Designing an antibody against a molybdopterin synthase subunit

Let's begin with a phenylalanine that lies on a strand of the target and meets four side chains of our starting antibody. The target is the molybdopterin synthase sulfur carrier subunit from an unclassified Chryseobacterium.

Here is its sequence: MKIKLNYYGKLTEITKKSSEKIDVEEMNVKSLKEKLGELYQSFRDITYQFAENNTMLEDKDVIQSEELDVFPPFSGG

And here is the starting antibody Fv: VH: QVQLVQSGAEVKKPGSSVKVSCKASGYTFSKYLIHWVRQAPGQGLEWMGVILLKYKFIDYNQRFKGRVTITADESTSTAYMELSSLRSEDTAVYYCARMMLRKDDLLYWGQGTLVTVSS VL: DIVMTQTPLSLSVTPGQPASISCRSSRSLLDSDGNNLLHWYLQKPGQSPQLLIYKASNLNIGVPDRFSGSGSGTDFTLKISRVEAEDVGVYYCSQVDPDSVTFGQGTKLEIK

The two are predicted to dock like this:
Amino acid sequence: MKIKLNYYGKLTEITKKSSEKIDVEEMNVKSLKEKLGELYQSFRDITYQFAENNTMLEDKDVIQSEELDVFPPFSGG
Amino acid sequence: QVQLVQSGAEVKKPGSSVKVSCKASGYTFSKYLIHWVRQAPGQGLEWMGVILLKYKFIDYNQRFKGRVTITADESTSTAYMELSSLRSEDTAVYYCARMMLRKDDLLYWGQGTLVTVSS
Amino acid sequence: DIVMTQTPLSLSVTPGQPASISCRSSRSLLDSDGNNLLHWYLQKPGQSPQLLIYKASNLNIGVPDRFSGSGSGTDFTLKISRVEAEDVGVYYCSQVDPDSVTFGQGTKLEIK
């Protein structure tokens, strides 16, 4: 199963791209975070969040769409 | 229709700060990205930064080396851009522009705020 | 860090004649859905920029059909089949990636 991820802000420095499609075994936030930590070691050490259709996802959530936005922690002006 | 109305023109001395406001007159203010773009006299458009309040996301053009601060107040549907340590080359028209996340990447512009920095 | 390069930077045109403006991006603007995320704005004298063309070739509502856009990937063109006095201003191409905006330098169109 594939999910398109859109990376924002400093996350693009880690991935070196603004978006990509990722294969996941299960459509849930926990599995996706594990996959991203395998692809990018830096994602293991930072706080980031997924948004789905303008709703922030929690770690326990199931992913229902094929596209997510990935935001770094609030940078505070 | 959503409108962006900016604060009035300002005249500032070098070394001071300016804070420009941008009031959105529409629902769902927190769902829009609010960009700040400036234009020096006779020059092109220069992106300064963006805020998306719903996800508490802010990003800046590093060219300004931490001189720019972007904030927003959801209760008044108003975004703010503050530029500190002003120099004469900061004389410009400052625009806010809105963009809907993952729509067509289209900007809808406020009327602009002239900031003049002179001795 | 995307660089957007417009040519020419200035254009002086006799009314009724065609005009052509080029925009080149340092990276492809083609997204995963096959859309070219390149937009054209016109800033008329004393006004804020206004959208003319979105996604390379789609005219914004109310824009005369003498305007057209073409191109894909890194090379894009805006054309005016017959320039009119109301077309005076500065034309900008733009892109967003993914939260930052890059503009071309602008092309000033004047009437001879």
């Amino acid at each position: 199963m594939k999910i398109k991820l859109n990376y924002y802000g400093k996350l693009t420095e880690i991935t070196k791209k603004s978006s990509e499609k990722i294969d996941v075994e299960e459509m849930n936030v926990k599995s996706l975070k594990e996959k991203l930590g395998e692809l990018y070691q830096s994602f293991r050490d930072i706080t980031y969040q997924f948004a789905e259709n303008n709703t922030m996802l929690e770690d326990k959530d199931v992913i229902q769409s094929e596209e997510l936005d990935v935001f770094p922690p609030f940078s505070g002006g | 229709q959503v409108q962006l109305v900016q604060s009035g023109a300002e005249v500032k001395k070098p070394g001071s700060s300016v804070k420009v406001s941008c009031k959105a007159s529409g629902y769902t203010f927190s769902k829009y990205l609010i960009h700040w773009v400036r234009q020096a006299p006779g020059q092109g458009l220069e992106w300064m930064g963006v805020i998306l309040l719903k996800y508490k996301f802010i990003d800046y053009n590093q060219r300004f080396k931490g001189r720019v601060t972007i904030t927003a107040d959801e209760s008044t549907s108003t975004a703010y851009m503050e530029l500190s340590s002003l120099r004469s080359e900061d004389t410009a028209v400052y625009y806010c522009a809105r963009m809907m996340l993952r729509k067509d990447d289209l900007l809808y512009w406020g009327q602009g705020t002239l900031v003049t920095v002179s001795s | 860090d995307i660089v957007m390069t417009q040519t020419p930077l200035s254009l002086s045109v006799t009314p009724g004649q065609p005009a052509s403006i080029s925009c080149r991006s340092s990276r492809s603007l083609l997204d995963s859905d096959g859309n070219n995320l390149l937009h054209w704005y016109l800033q008329k004298p004393g006004q804020s920029p206004q959208l003319l063309i979105y996604k390379a070739s789609n005219l914004n509502i109310g824009v005369p059909d003498r305007f057209s856009g073409s191109g894909s990937g890194t090379d894009f063109t805006l054309k005016i089949s017959r320039v009119e006095a109301e077309d005076v201003g500065v034309y900008y191409c733009s892109q967003v990636d993914p939260d930052s905006v890059t503009f071309g330098q602008g092309t000033k169109l004047e009437i001879k």

That phenylalanine is target Phe71, covered by heavy Leu52, Tyr55, Phe57 and Leu101. Heavy and light always denote the antibody, and numbering is sequential along each chain. Every structure and binding outcome here comes from computation rather than experiment.

Mutant 1. We try heavy Lys31Leu, heavy Tyr55Phe and light Pro98Gly. Versus the start, this is predicted to be the stronger binder. Heavy Leu31 gains contact with target Asn54, while heavy Phe55 keeps the ring's packing but loses its hydrogen bond. Heavy Lys54 and Ile58 lose hydrogen bonds too, and light Gly98 only grazes the target. The new packing may outweigh these losses, though we can't divide the credit. We keep all three.

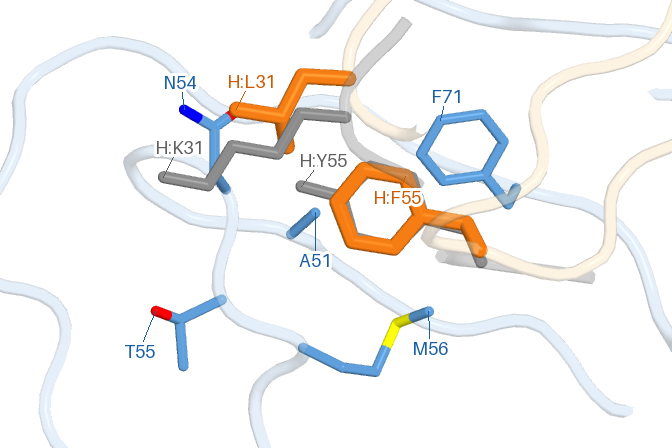
Heavy Tyr55Phe and Lys31Leu, with old side chains gray, new ones orange, and target residues including Asn54, Met56 and Phe71 blue. Here and below, any dashes link polar atoms that lie close in one sampled model; the text follows the consensus of the predictions, so the two can differ.

Mutant 2. The heavy Phe55Leu and Phe57Arg variant is one to drop, with far worse predicted binding. Both CDR-H2 rings rest on target Phe71 beforehand. Trading them for a smaller side chain and a charged one may spoil that nonpolar fit, but the mutant cannot be placed reliably.

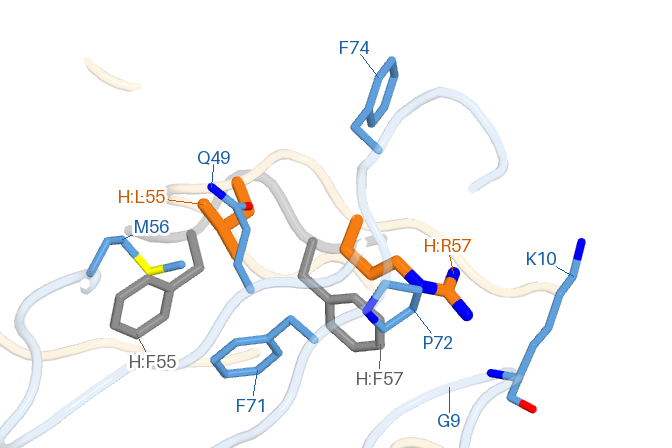
Heavy Phe55Leu and Phe57Arg with target Met56, Phe71 and Pro72.

Mutant 3. Note that heavy Leu31Thr, heavy Arg102Leu and light Gly98Tyr together are expected to weaken the complex greatly. Leucine cannot replace heavy Arg102's salt bridge to target Asp69, and tyrosine may crowd the glycine's space. Without a trustworthy structure, these remain guesses. We discard them.

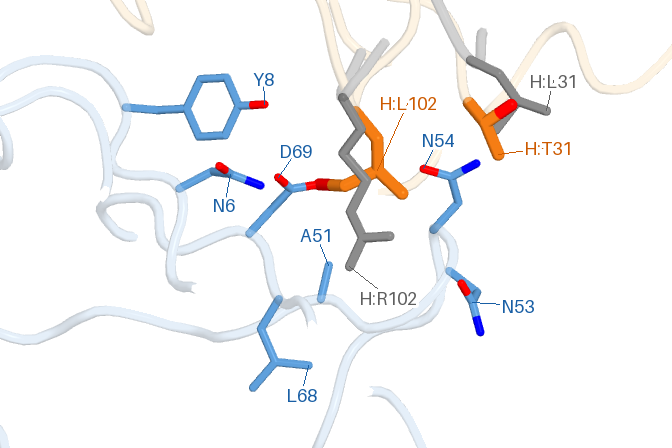
Heavy Arg102Leu and Leu31Thr with target Asn54 and Asp69.

Mutant 4. A quick look at heavy Lys54Asn and Lys56Asn: they seem to help predicted binding greatly. Heavy Asn54 hydrogen-bonds to the backbone of target Asn54, a residue the lysine only brushes, and heavy position 56 stays against target Phe74. Short, neutral amides may suit these loops better than long, charged lysines. Both go forward.

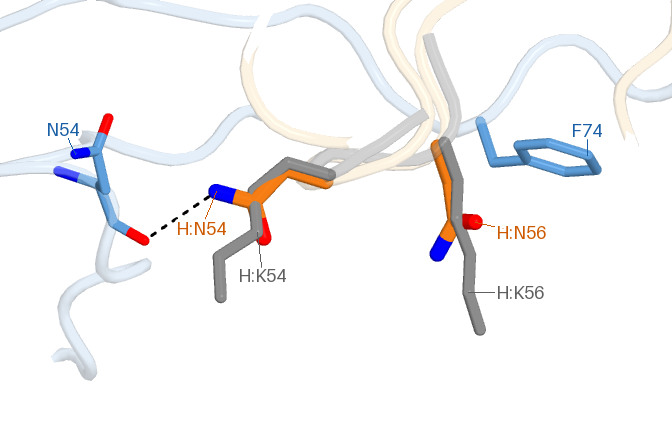
Heavy Lys54Asn and Lys56Asn with target Asn54 and Phe74.

Mutant 5. Introduced into the light chain, Ser32Ala, Asp99Ala and Val101Leu give a computed affinity that is roughly conserved. Light Ala32 still hydrogen-bonds to target Ser19, now through its backbone, and adds packing. Light Asp99's bond to the backbone of target Gly9 gives way to one from light Gly98. The best design so far remains mutant 4.

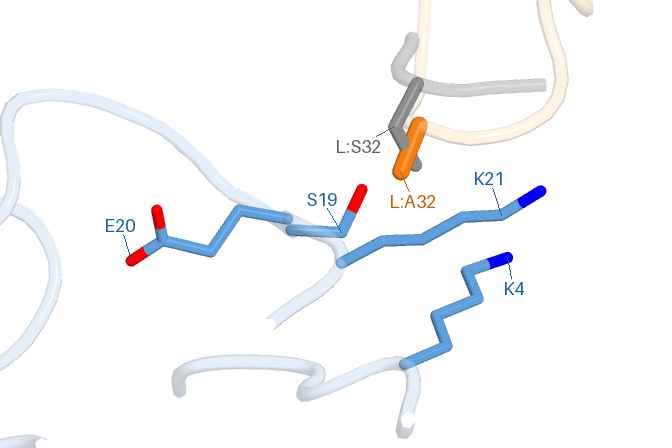
Light Ser32Ala with target Lys4, Ser19, Glu20 and Lys21.

Mutant 6. Now take just light Ser32Ala and Asp99Ala. Versus the best design so far, this is predicted to bind more strongly, and we keep both. The same backbone bonds form, and light Ala32 lies against target Ser19 and Glu20. Small side chains may let the backbones approach. Light Val101Leu apparently cancels this gain in mutant 5, which the contacts don't explain, since neither residue there steadily touches the target.

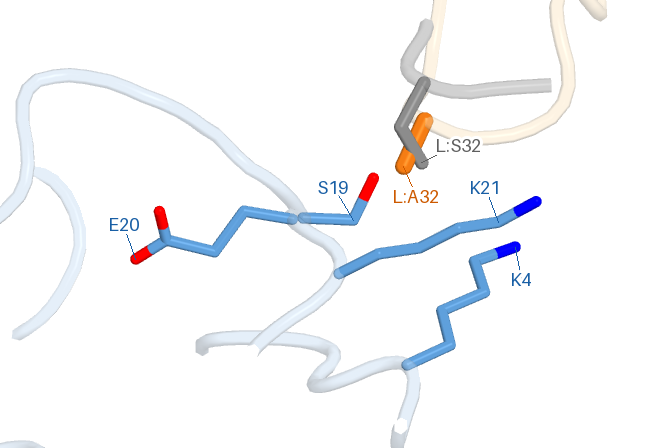
Light Ser32Ala beside target Ser19 and Glu20.

Mutant 7. The heavy Ile58Leu and light Leu30Val variant brings no clear predicted gain or loss. Heavy position 58 gives up a faint touch on the target's tail, and light position 30 has no lasting contact either way. Both look peripheral, and we stay with mutant 6.

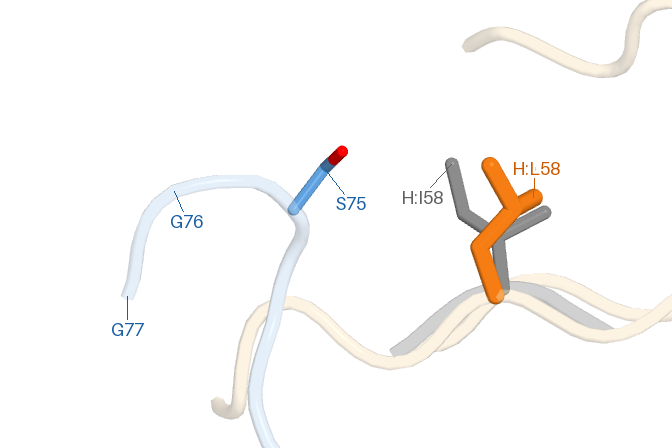
Heavy Ile58Leu with target Ser75, Gly76 and Gly77.

Mutant 8. Heavy Ile58Val with heavy Leu101Phe is expected to weaken the complex, so we leave it. Heavy Val58 loses touch with the tail, while heavy Phe101 meets target Tyr8, Asp69 and Phe71, just as leucine does. The ring may be too bulky, but the contacts don't settle it.

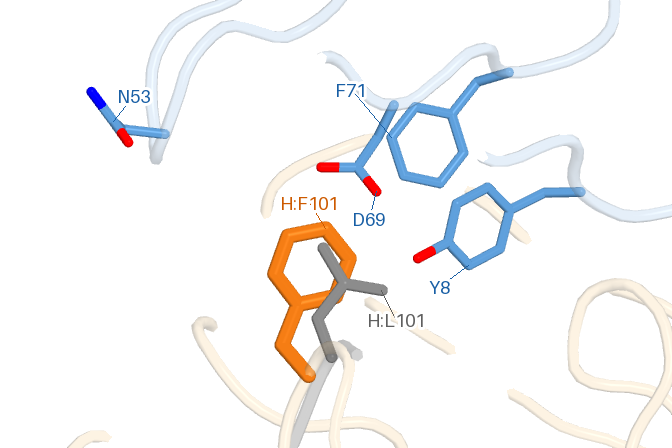
Heavy Leu101Phe with target Tyr8, Asp69 and Phe71.

Mutant 9. Briefly, heavy Leu31Glu and Phe57Tyr seem to hurt modelled binding. Heavy Glu31 scarcely reaches target Asn54, where leucine packs. Heavy Tyr57 keeps the ring's partners and adds a hydrogen bond to the backbone of target Gly9, perhaps too little to repay the lost packing. We keep neither.

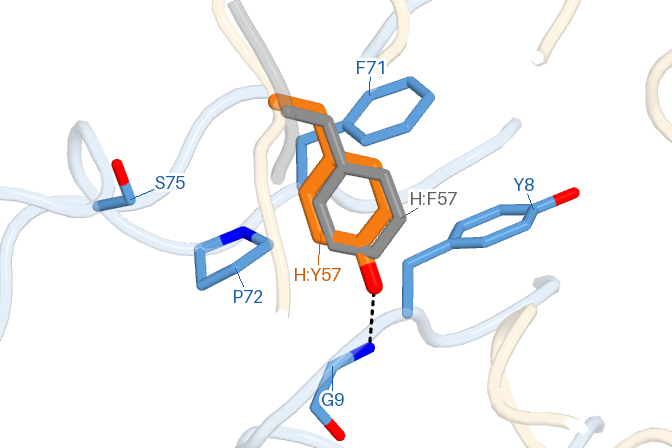
Heavy Phe57Tyr with target Tyr8, Gly9, Phe71 and Pro72.

Mutant 10. Introduced into the heavy chain, Phe55Ala and Arg102Tyr compromise the predicted affinity. Heavy Ala55 retains target Met56 and Phe71 but loses Ala51, Asn54 and Thr55. Heavy Tyr102 forfeits the salt bridges to target Glu67 and Asp69. Either loss could be responsible, and we drop both mutations.

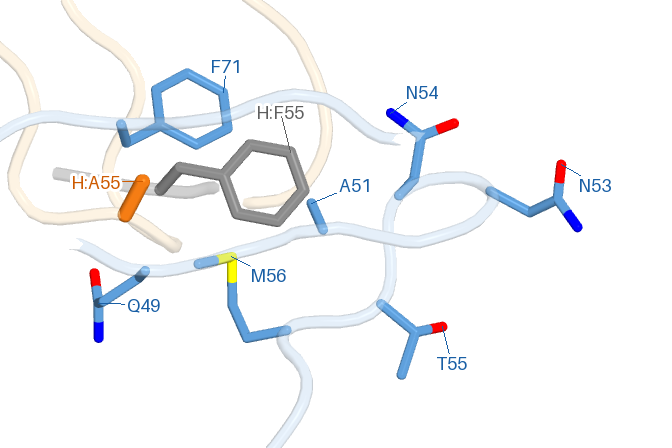
Heavy Phe55Ala with target Ala51, Asn54, Thr55, Met56 and Phe71.

Mutant 11. Versus the best design so far, heavy Leu31Arg with light Asp31Arg is predicted to be the weaker binder. Heavy Arg31 still leans on target Asn54. Light Arg31 gains hydrogen bonds to target Asn6 and Ser19, but light Asp33 loses its salt bridge to target Lys21. Positive charge may be unwelcome near the target's lysines. Neither goes forward.

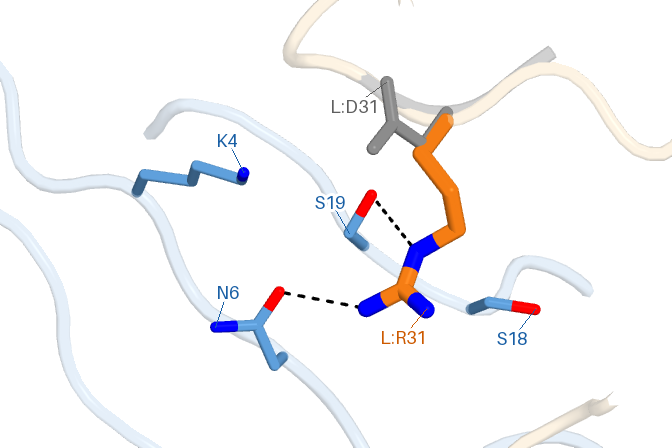
Light Asp31Arg with target Lys4, Asn6, Ser18 and Ser19.

Mutant 12. The heavy Ile58Leu, heavy Leu106Ser and light Asp97Val variant comes out about even in predicted binding. Neither new heavy residue holds a contact. Light Val97 keeps target Thr12 and adds Ser18, while heavy Leu101 slips off target Phe71. These shifts may cancel, and mutant 6 stands.

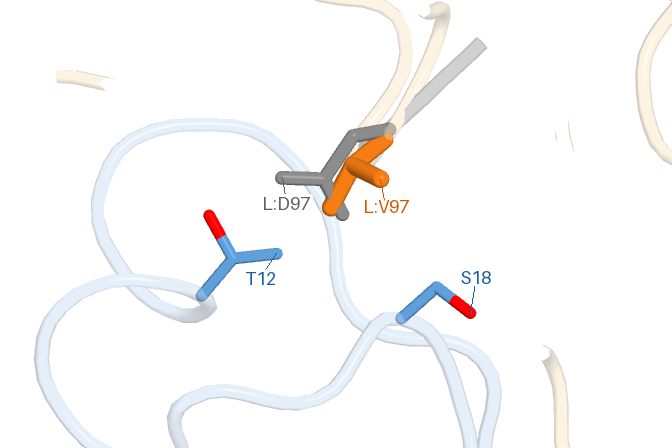
Light Asp97Val with target Thr12 and Ser18.

Mutant 13. Note that heavy Leu31Tyr and Phe55Met are expected to leave the complex about as strong. Tyrosine takes over the packing against target Asn54, and methionine reaches all the phenylalanine's partners. This suggests that nonpolar reach can substitute for a ring at heavy position 55. We adopt neither.

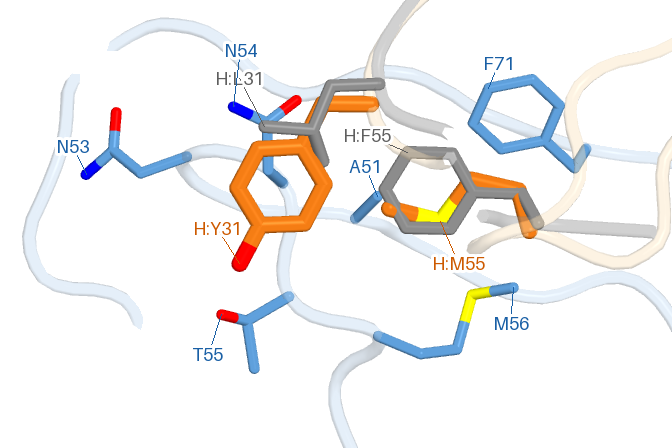
Heavy Phe55Met and Leu31Tyr with target Asn54, Met56 and Phe71.

Mutant 14. A quick look at heavy Asn54Lys and Phe57Leu: they seem to hurt computed binding. Restoring lysine removes the hydrogen bond to target Asn54, and heavy Leu57 no longer covers target Gly9. Both losses may matter despite new contacts elsewhere, and we set the pair aside.

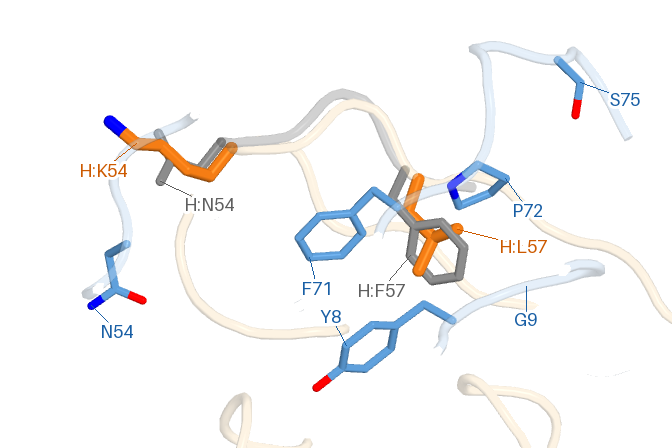
Heavy Phe57Leu and Asn54Lys with target Tyr8, Gly9, Asn54 and Phe71.

Mutant 15. Introduced together, heavy Phe55Tyr and Phe57Leu severely compromise the predicted affinity. Heavy Leu57 loses target Tyr8 and Gly9. Heavy Tyr55 hydrogen-bonds to the backbone of target Asn54, but heavy Asn54 stops doing so. We seem to swap one bond for another while shedding packing, so both mutations go.

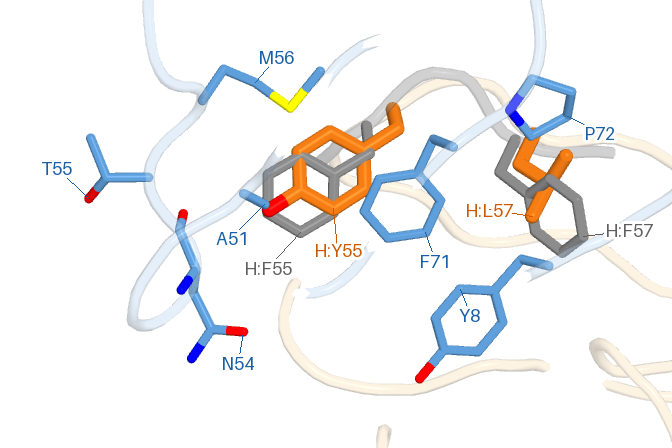
Heavy Phe55Tyr and Phe57Leu with target Tyr8, Asn54, Phe71 and Pro72.

The best design overall is mutant 6, predicted to bind far better than the start. It carries heavy Lys31Leu, Lys54Asn, Tyr55Phe and Lys56Asn, with light Ser32Ala, Pro98Gly and Asp99Ala.

Here is its sequence: VH: QVQLVQSGAEVKKPGSSVKVSCKASGYTFSLYLIHWVRQAPGQGLEWMGVILLNFNFIDYNQRFKGRVTITADESTSTAYMELSSLRSEDTAVYYCARMMLRKDDLLYWGQGTLVTVSS VL: DIVMTQTPLSLSVTPGQPASISCRSSRSLLDADGNNLLHWYLQKPGQSPQLLIYKASNLNIGVPDRFSGSGSGTDFTLKISRVEAEDVGVYYCSQVDGASVTFGQGTKLEIK

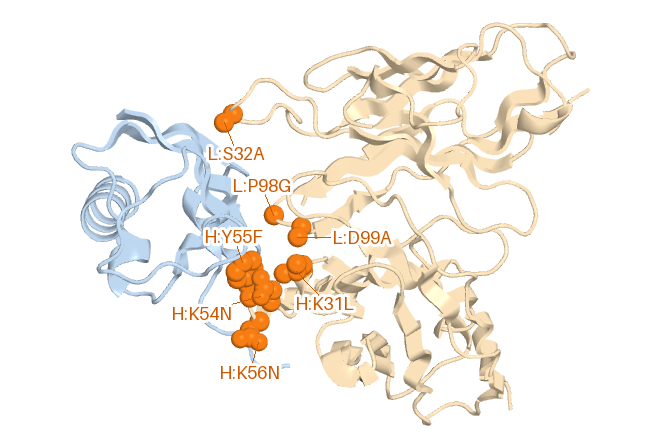
The final complex, with the target pale blue, the antibody pale orange and side chains that differ from the start as orange spheres.

So what does this target want? The predictions favor nonpolar cover around target Phe71: leucines at heavy 52 and 101, phenylalanine at heavy 57, and phenylalanine or perhaps methionine at heavy 55. Alongside, they favor leucine or perhaps tyrosine at heavy 31, asparagines at heavy 54 and 56, and small residues at light 32, 98 and 99, where backbone bonds reach target Ser19 and Gly9. They also favor matched charges, with heavy Arg102 facing target Glu67 and Asp69, and light Asp33 facing target Lys4 and Lys21.

They argue against replacing heavy Phe57 or Arg102, shortening heavy 55 to leucine or alanine, enlarging heavy 101, charging heavy 31, or putting arginine at light 31. Because these mutations come in groups, each single-position preference is an inference.